Substitutions in a nanobody against a beta-galactosidase domain

The starting design was a 126-residue nanobody modelled against the C-terminal domain of a Streptomyces beta-galactosidase, where it lay across a patch of strands and the neighbouring loops.

Target: EAGVAAGRTAPAGVEVAVRRGADADYVFVIDHTGQGAEVPVAAGSVELLSGKPADGTVTVAPGEVAVVREPRGQ

Starting design: QVQLVESGGGLVQPGGSLRLSCAASGSTFIRLFSGWYRQAPGKQRELVAHIVISGSTYYADSVKGRFTISRDNAKNTVYLQMNSLKPEDTAVYYCNELAVPLRGGRLVPDEVEDSWGQGTQVTVSS

Folding the sequences together gives this model.
């Protein structure tokens, strides 16, 4: 399976929503736990709020949000 | 709903310059990603440049050093300054924007919009 599949696993208290765009998927990660989170994302991804690479995982600070653009490998 | 209007395309000689504009309108949205793509006849659409909400930019290797993407948040407008234009830059240029509404201080992913403009033709020819 190329890239990160829909229905990815999220830790309890961490909200993950995926929206498909024309040539990328957009992954919203919202930490409701207050402890921070790491969520798997595809290679070549970029976290849009920081502009930093997110190859393999994205890290979300406690109580914060991340938005990841995953380029579609197909 | 976000609407995108491109302008600034046209016919220019090699070595010339053009500035493309992409004005966004609509409800208050957080603009996460703004990008310029291009598609030449018989070719696949390619990402030329993008700017993300943090201000970080990306350029395709074929345009790096010649093109500059920038943003005016007060006008909700993204620009592509294209210098030292070459015949191989001939294409229809499309702007693209990913935007999400903010309600009560929270992002609403279910209402995210991935919007595209209609395209503007850039022709570089002697």

Numbering is sequential along each chain and follows no antibody scheme. The binder's CDR3 covered target strand residues including Arg19, Tyr26 and Phe28, while CDR1 reached the target's Phe28, Leu48, Val67 and Arg69. CDR2 followed the target loop from Leu48 to Gly51, and the binder's framework residues Tyr37 and Trp116 met another loop at target Ala22 and Asp23. All structures and binding outcomes here were computed, not measured. Each trial altered the best design so far, called the parent.

The first trial was D114G, removing a CDR3 side chain that hydrogen-bonded to the backbone of target Ala22. Predicted binding under D114G was impaired, and the parent stayed. The variant had no reliable placement on the target. Glycine probably gave up a useful contact while making the loop more flexible.

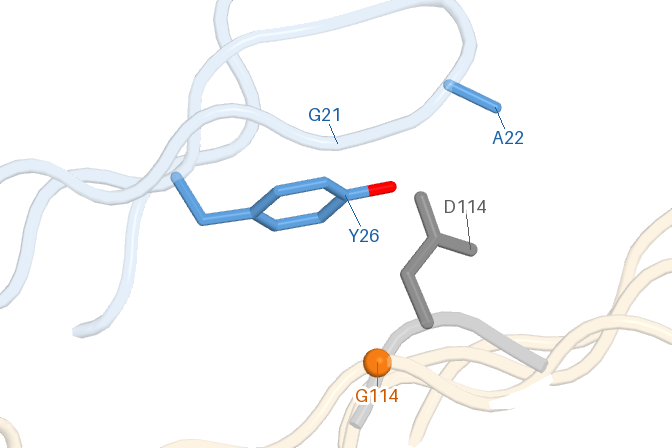
D114G near target Gly21, Ala22 and Tyr26, with the old side chain gray, the new residue orange and target residues blue. Here and below, any dashes link polar atoms that lie close in one sampled model; the text counts only contacts that most of the models share.

S54H/D110G changed two binder loops. Ser54 had rested on target Ser50 and hydrogen-bonded to the backbone there and at Gly51, while binder Asp110 formed a salt bridge with target Arg19. The computed verdict was a loss. No dependable arrangement emerged, and disturbing either polar interaction could have been responsible.

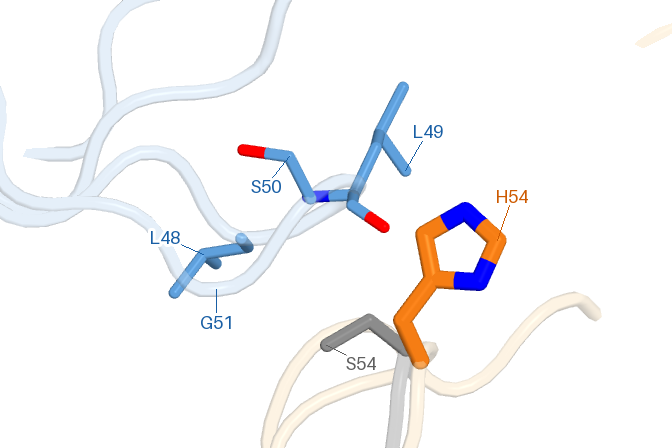
S54H laid onto the parent's pose, beside target Leu48, Leu49, Ser50 and Gly51.

S56T added a methyl group to a CDR2 serine that only grazed target Ser50 and Gly51. Following S56T, the nanobody was expected to bind less tightly. Its position became uncertain, and such faint original contacts do little to explain the decline.

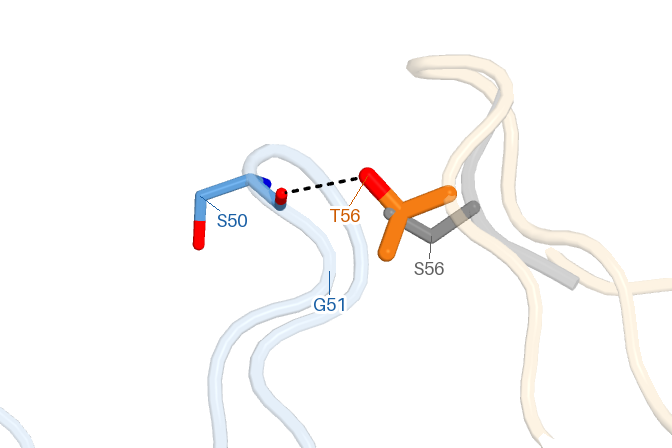
S56T beside target Ser50 and Gly51.

S56G/L107E trimmed that same serine and replaced a CDR3 leucine that lay against target Val65. Next to the parent, this variant was predicted to bind worse. It could not be placed with confidence. A charge beside a nonpolar valine may have been costly, though the glycine could also have contributed.

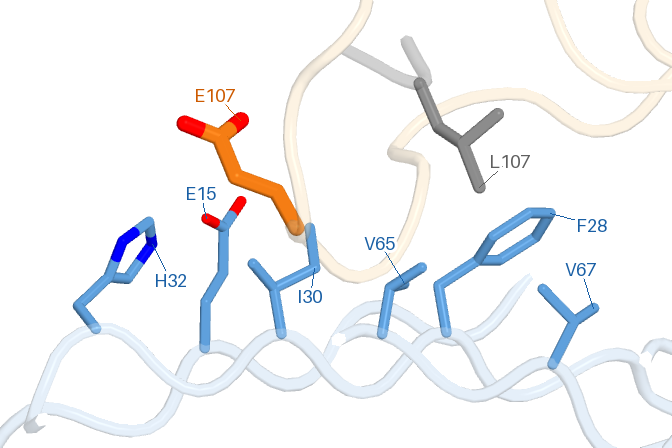
L107E laid onto the parent's pose, near target Phe28, Ile30, Val65 and Val67.

D114H put histidine in place of the binder aspartate that bonded to target Ala22. The prediction was a binder likely on par with the parent, which was retained. The histidine leaned on target Gly21 instead of making that bond. Binder Ile53 gained contact with target Leu48, and binder Val112 lost target Phe28. Together with D114G, this suggests that having a side chain against this loop mattered more than having a negative charge.

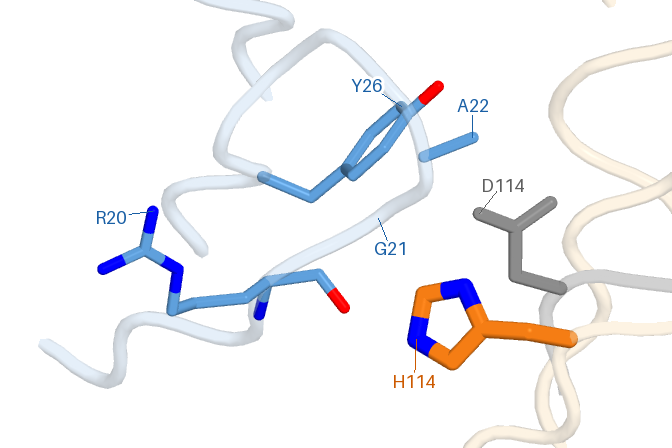
D114H near target Arg20, Gly21, Ala22 and Tyr26.

V112Y enlarged a CDR3 valine that sat against target Arg19 and Phe28. Applied to the parent, it yielded a tighter predicted binder and was carried forward. The tyrosine still touched target Arg19 and added a hydrogen bond to the backbone of target Arg20. Binder Ser56 settled onto target Gly51, while binder Leu32 and Leu107 lost target Phe28 and Val65, respectively. Tyrosine plausibly suited the site because its ring can lie along an arginine while its hydroxyl reaches backbone beyond a valine's range.

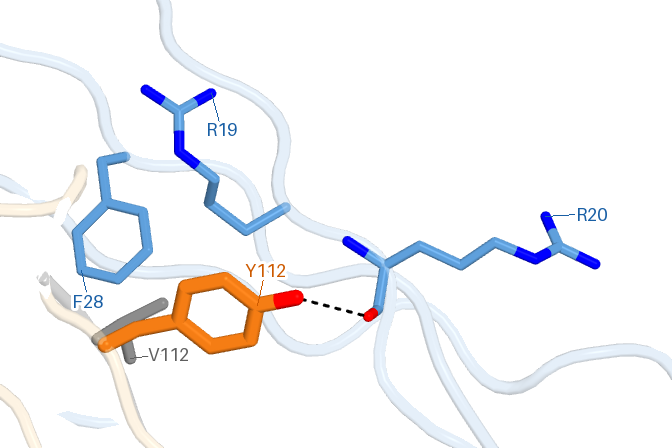
V112Y beside target Arg19, Arg20 and Phe28.

A99S added a hydroxyl to a CDR3 alanine that had no consistent contact with the target. Modelled binding was severely impaired relative to the new parent, and no trustworthy complex formed. Target contacts cannot explain this, although the alanine may have helped support the loop's shape.

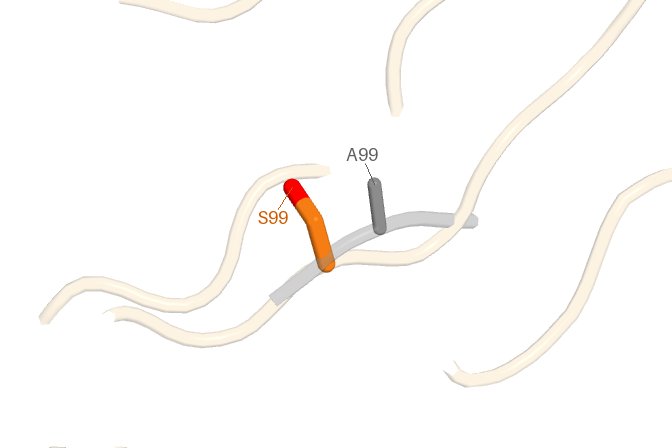
A99S, with no target residue close enough to be drawn.

V52W placed a large aromatic group where a CDR2 valine met target Leu48. The computed verdict was a heavy loss. The nanobody's orientation was left unresolved, possibly because tryptophan was too bulky to let CDR2 lie close to the target loop.

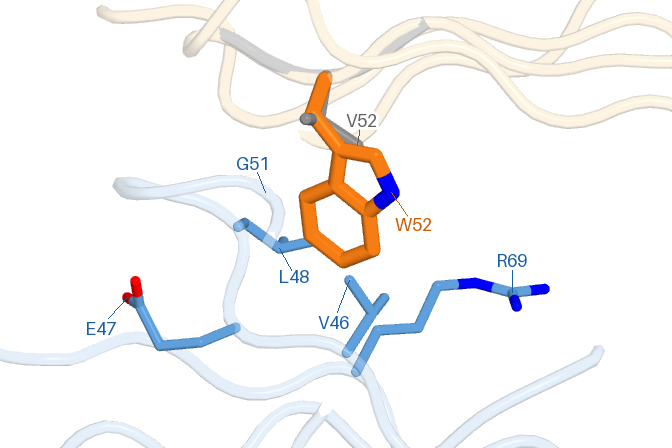
V52W laid onto the parent's pose, near target Val46, Glu47, Leu48 and Arg69.

V52I lengthened the same valine, still against target Leu48, by a single carbon. Following this substitution, the nanobody was predicted to hold the target less tightly. It too lacked a convincing placement. Since isoleucine keeps valine's branching and nonpolar character, the result suggests there was little spare room.

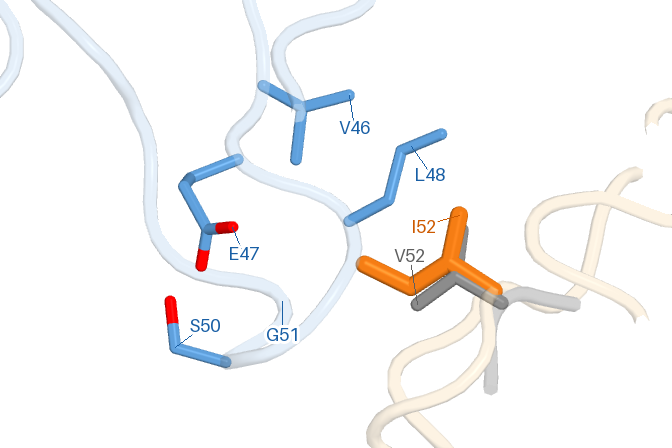
V52I laid onto the parent's pose, near target Leu48, Ser50 and Gly51.

S56R introduced a long, positive side chain where the binder's serine now rested on target Gly51. Next to the parent, the variant was expected to bind far worse. No clear binding geometry emerged. As with threonine, the added bulk may have hindered a close approach to the target backbone.

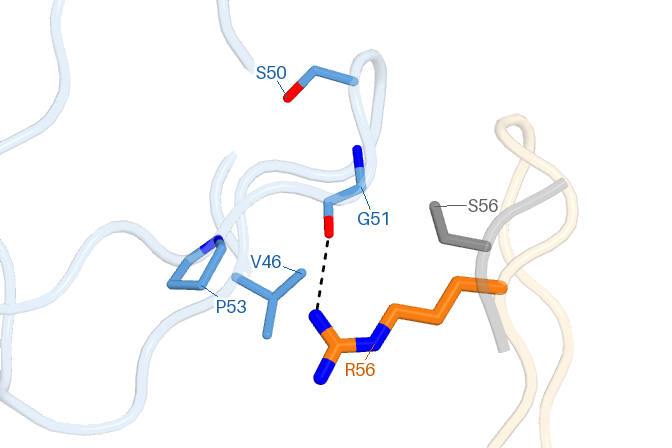
S56R near target Val46, Ser50, Gly51 and Pro53.

F33L/V52L changed two binder residues that touched target Leu48, with the phenylalanine also lying against target Arg69. The pair was predicted to make a much poorer binder than the parent. Its contacts could not be reliably assigned. Crowding at binder position 52 would fit the earlier trials, but losing the flat ring against the arginine may also have hurt.

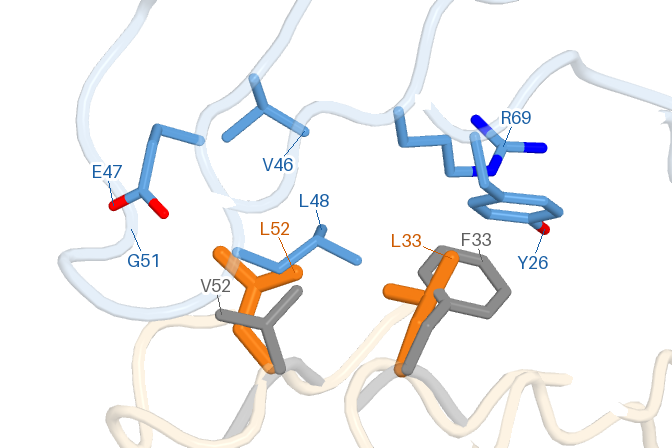
F33L/V52L laid onto the parent's pose, near target Tyr26, Leu48 and Arg69.

D110V replaced the binder aspartate paired with target Arg19. It yielded a far looser binder in the prediction, with no settled position on the target. Valine cannot form a salt bridge, so this single substitution points to the charge pair as a likely anchor.

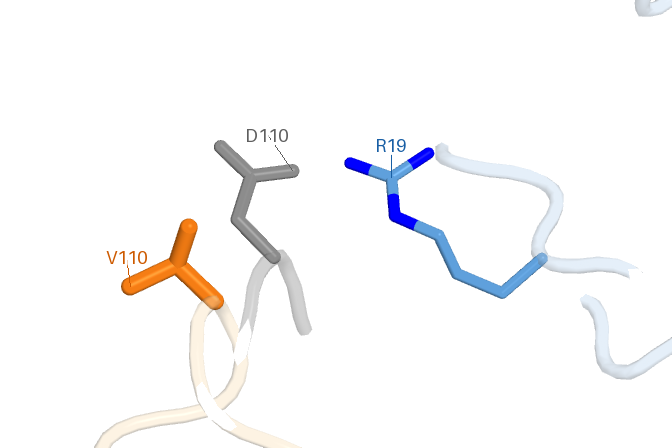
D110V laid onto the parent's pose, beside target Arg19.

L98Q swapped a CDR3 leucine lying against target Tyr26 for polar glutamine. Predicted binding was improved, and this variant became the parent. Glutamine kept that contact while the surroundings shifted. Binder Leu32 regained target Phe28, binder Phe33 traded target Leu48 for Tyr26, and binder Tyr37 hydrogen-bonded to target Asp23 rather than Arg69. Binder Ser54 lost its bond to the backbone of target Ser50. The benefit may have come from this wider adjustment, since the glutamine's own contact does not explain it.

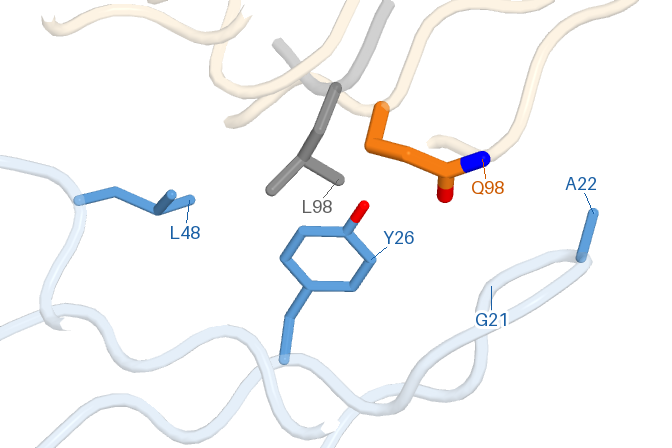
L98Q near target Gly21, Ala22, Tyr26 and Leu48.

F33Y/Y112L altered two binder aromatics. In this parent, the phenylalanine touched target Tyr26 and Arg69, and the tyrosine touched target Arg19, Tyr26 and Phe28. The computed verdict was a large loss. Binder Tyr33 kept only target Arg69, and binder Leu112 no longer reached target Phe28. Thinner coverage of the target's aromatic rings is a plausible cause, though neither substitution was tested alone.

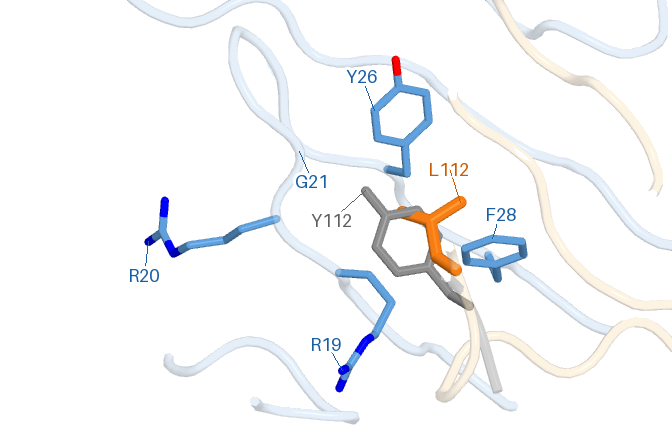
Y112L near target Arg19, Tyr26 and Phe28.

Q98F/P101G replaced the binder glutamine on target Tyr26 and a CDR3 proline with no lasting target contact. Following these substitutions, the nanobody was expected to bind more tightly, and both were kept. The phenylalanine spanned target Tyr26 and Phe28. Binder Arg45 gained a salt bridge with target Asp23, binder Tyr37 switched its hydrogen bond back to target Arg69, and binder Ser54 pressed against target Ser50. Binder Phe33 and Ile53 lost target Tyr26 and Leu48, respectively. A ring bridging two aromatic residues is an appealing explanation, but glycine's flexibility may also have helped the loop settle.

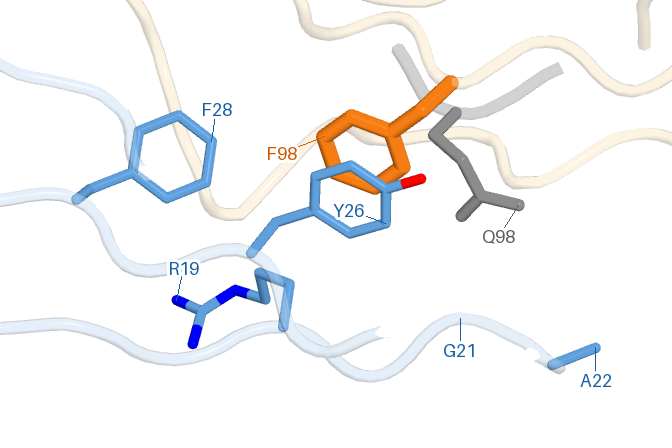
Q98F near target Arg19, Tyr26 and Phe28.

P109S/D110N changed neighbours in CDR3. The proline lay on target Phe28 and hydrogen-bonded through its backbone to target Arg19, which was also the aspartate's salt-bridge partner. Next to the parent, the variant was predicted to bind far worse. Its placement was unreliable. Removing the charge would fit the D110V result, although the proline's packing and rigidity were taken away too.

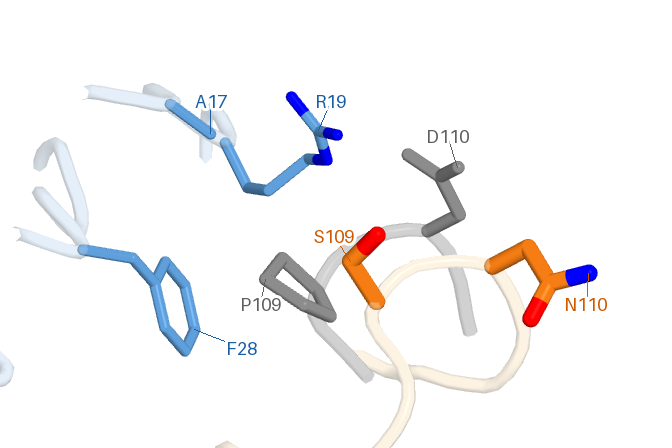
P109S/D110N laid onto the parent's pose, beside target Ala17, Arg19 and Phe28.

Y112L/D114S shortened the binder tyrosine on target Arg19 and the binder aspartate that touched target Gly21 and bonded to the Ala22 backbone. The prediction was a much poorer binder than the parent, with no well-defined complex. Both variants carrying Y112L fared badly, which hints that the ring mattered, but each included another substitution.

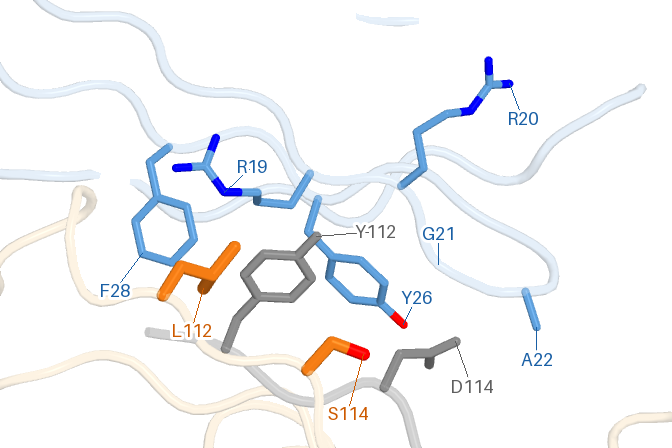
Y112L/D114S near target Arg19, Gly21, Ala22 and Tyr26.

The best design overall was L98F/P101G/V112Y, with position 98 reached by way of glutamine. It was predicted to bind far better than the starting design, and its modelled interface was moderately confident.

Final design: QVQLVESGGGLVQPGGSLRLSCAASGSTFIRLFSGWYRQAPGKQRELVAHIVISGSTYYADSVKGRFTISRDNAKNTVYLQMNSLKPEDTAVYYCNEFAVGLRGGRLVPDEYEDSWGQGTQVTVSS

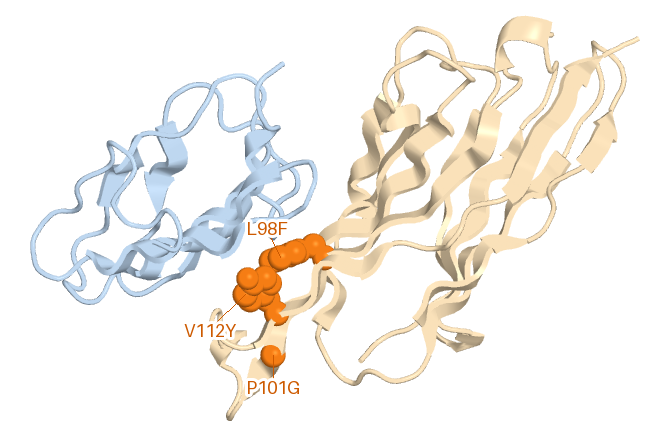
The final complex, with the target pale blue, the binder pale orange and side chains that differ from the start as orange spheres.

Against this target, the predictions favored a CDR3 that covered the exposed aromatic rings and paired with the nearby arginine. That meant binder Phe98, introduced together with Gly101, across target Tyr26 and Phe28, with binder Val100 and Pro109 also on the latter ring. Target Arg19 was best served by a negative charge at binder position 110 and tyrosine at 112, whose packing persisted even though its hydrogen bond to target Arg20 did not. At binder position 114, aspartate or histidine suited the target's Gly21 and Ala22 loop.

Around that core, the favored design kept binder Phe33 and Tyr37 on target Arg69, binder Arg45 paired with target Asp23, and the small binder residues Val52, Ser54 and Ser56 along the target's Leu48 to Gly51 loop. The predictions argued against enlarging binder positions 52 or 56, removing the charge at 110, cutting 114 down to glycine, or turning Ala99 into serine, even though that alanine had no regular contact with the target.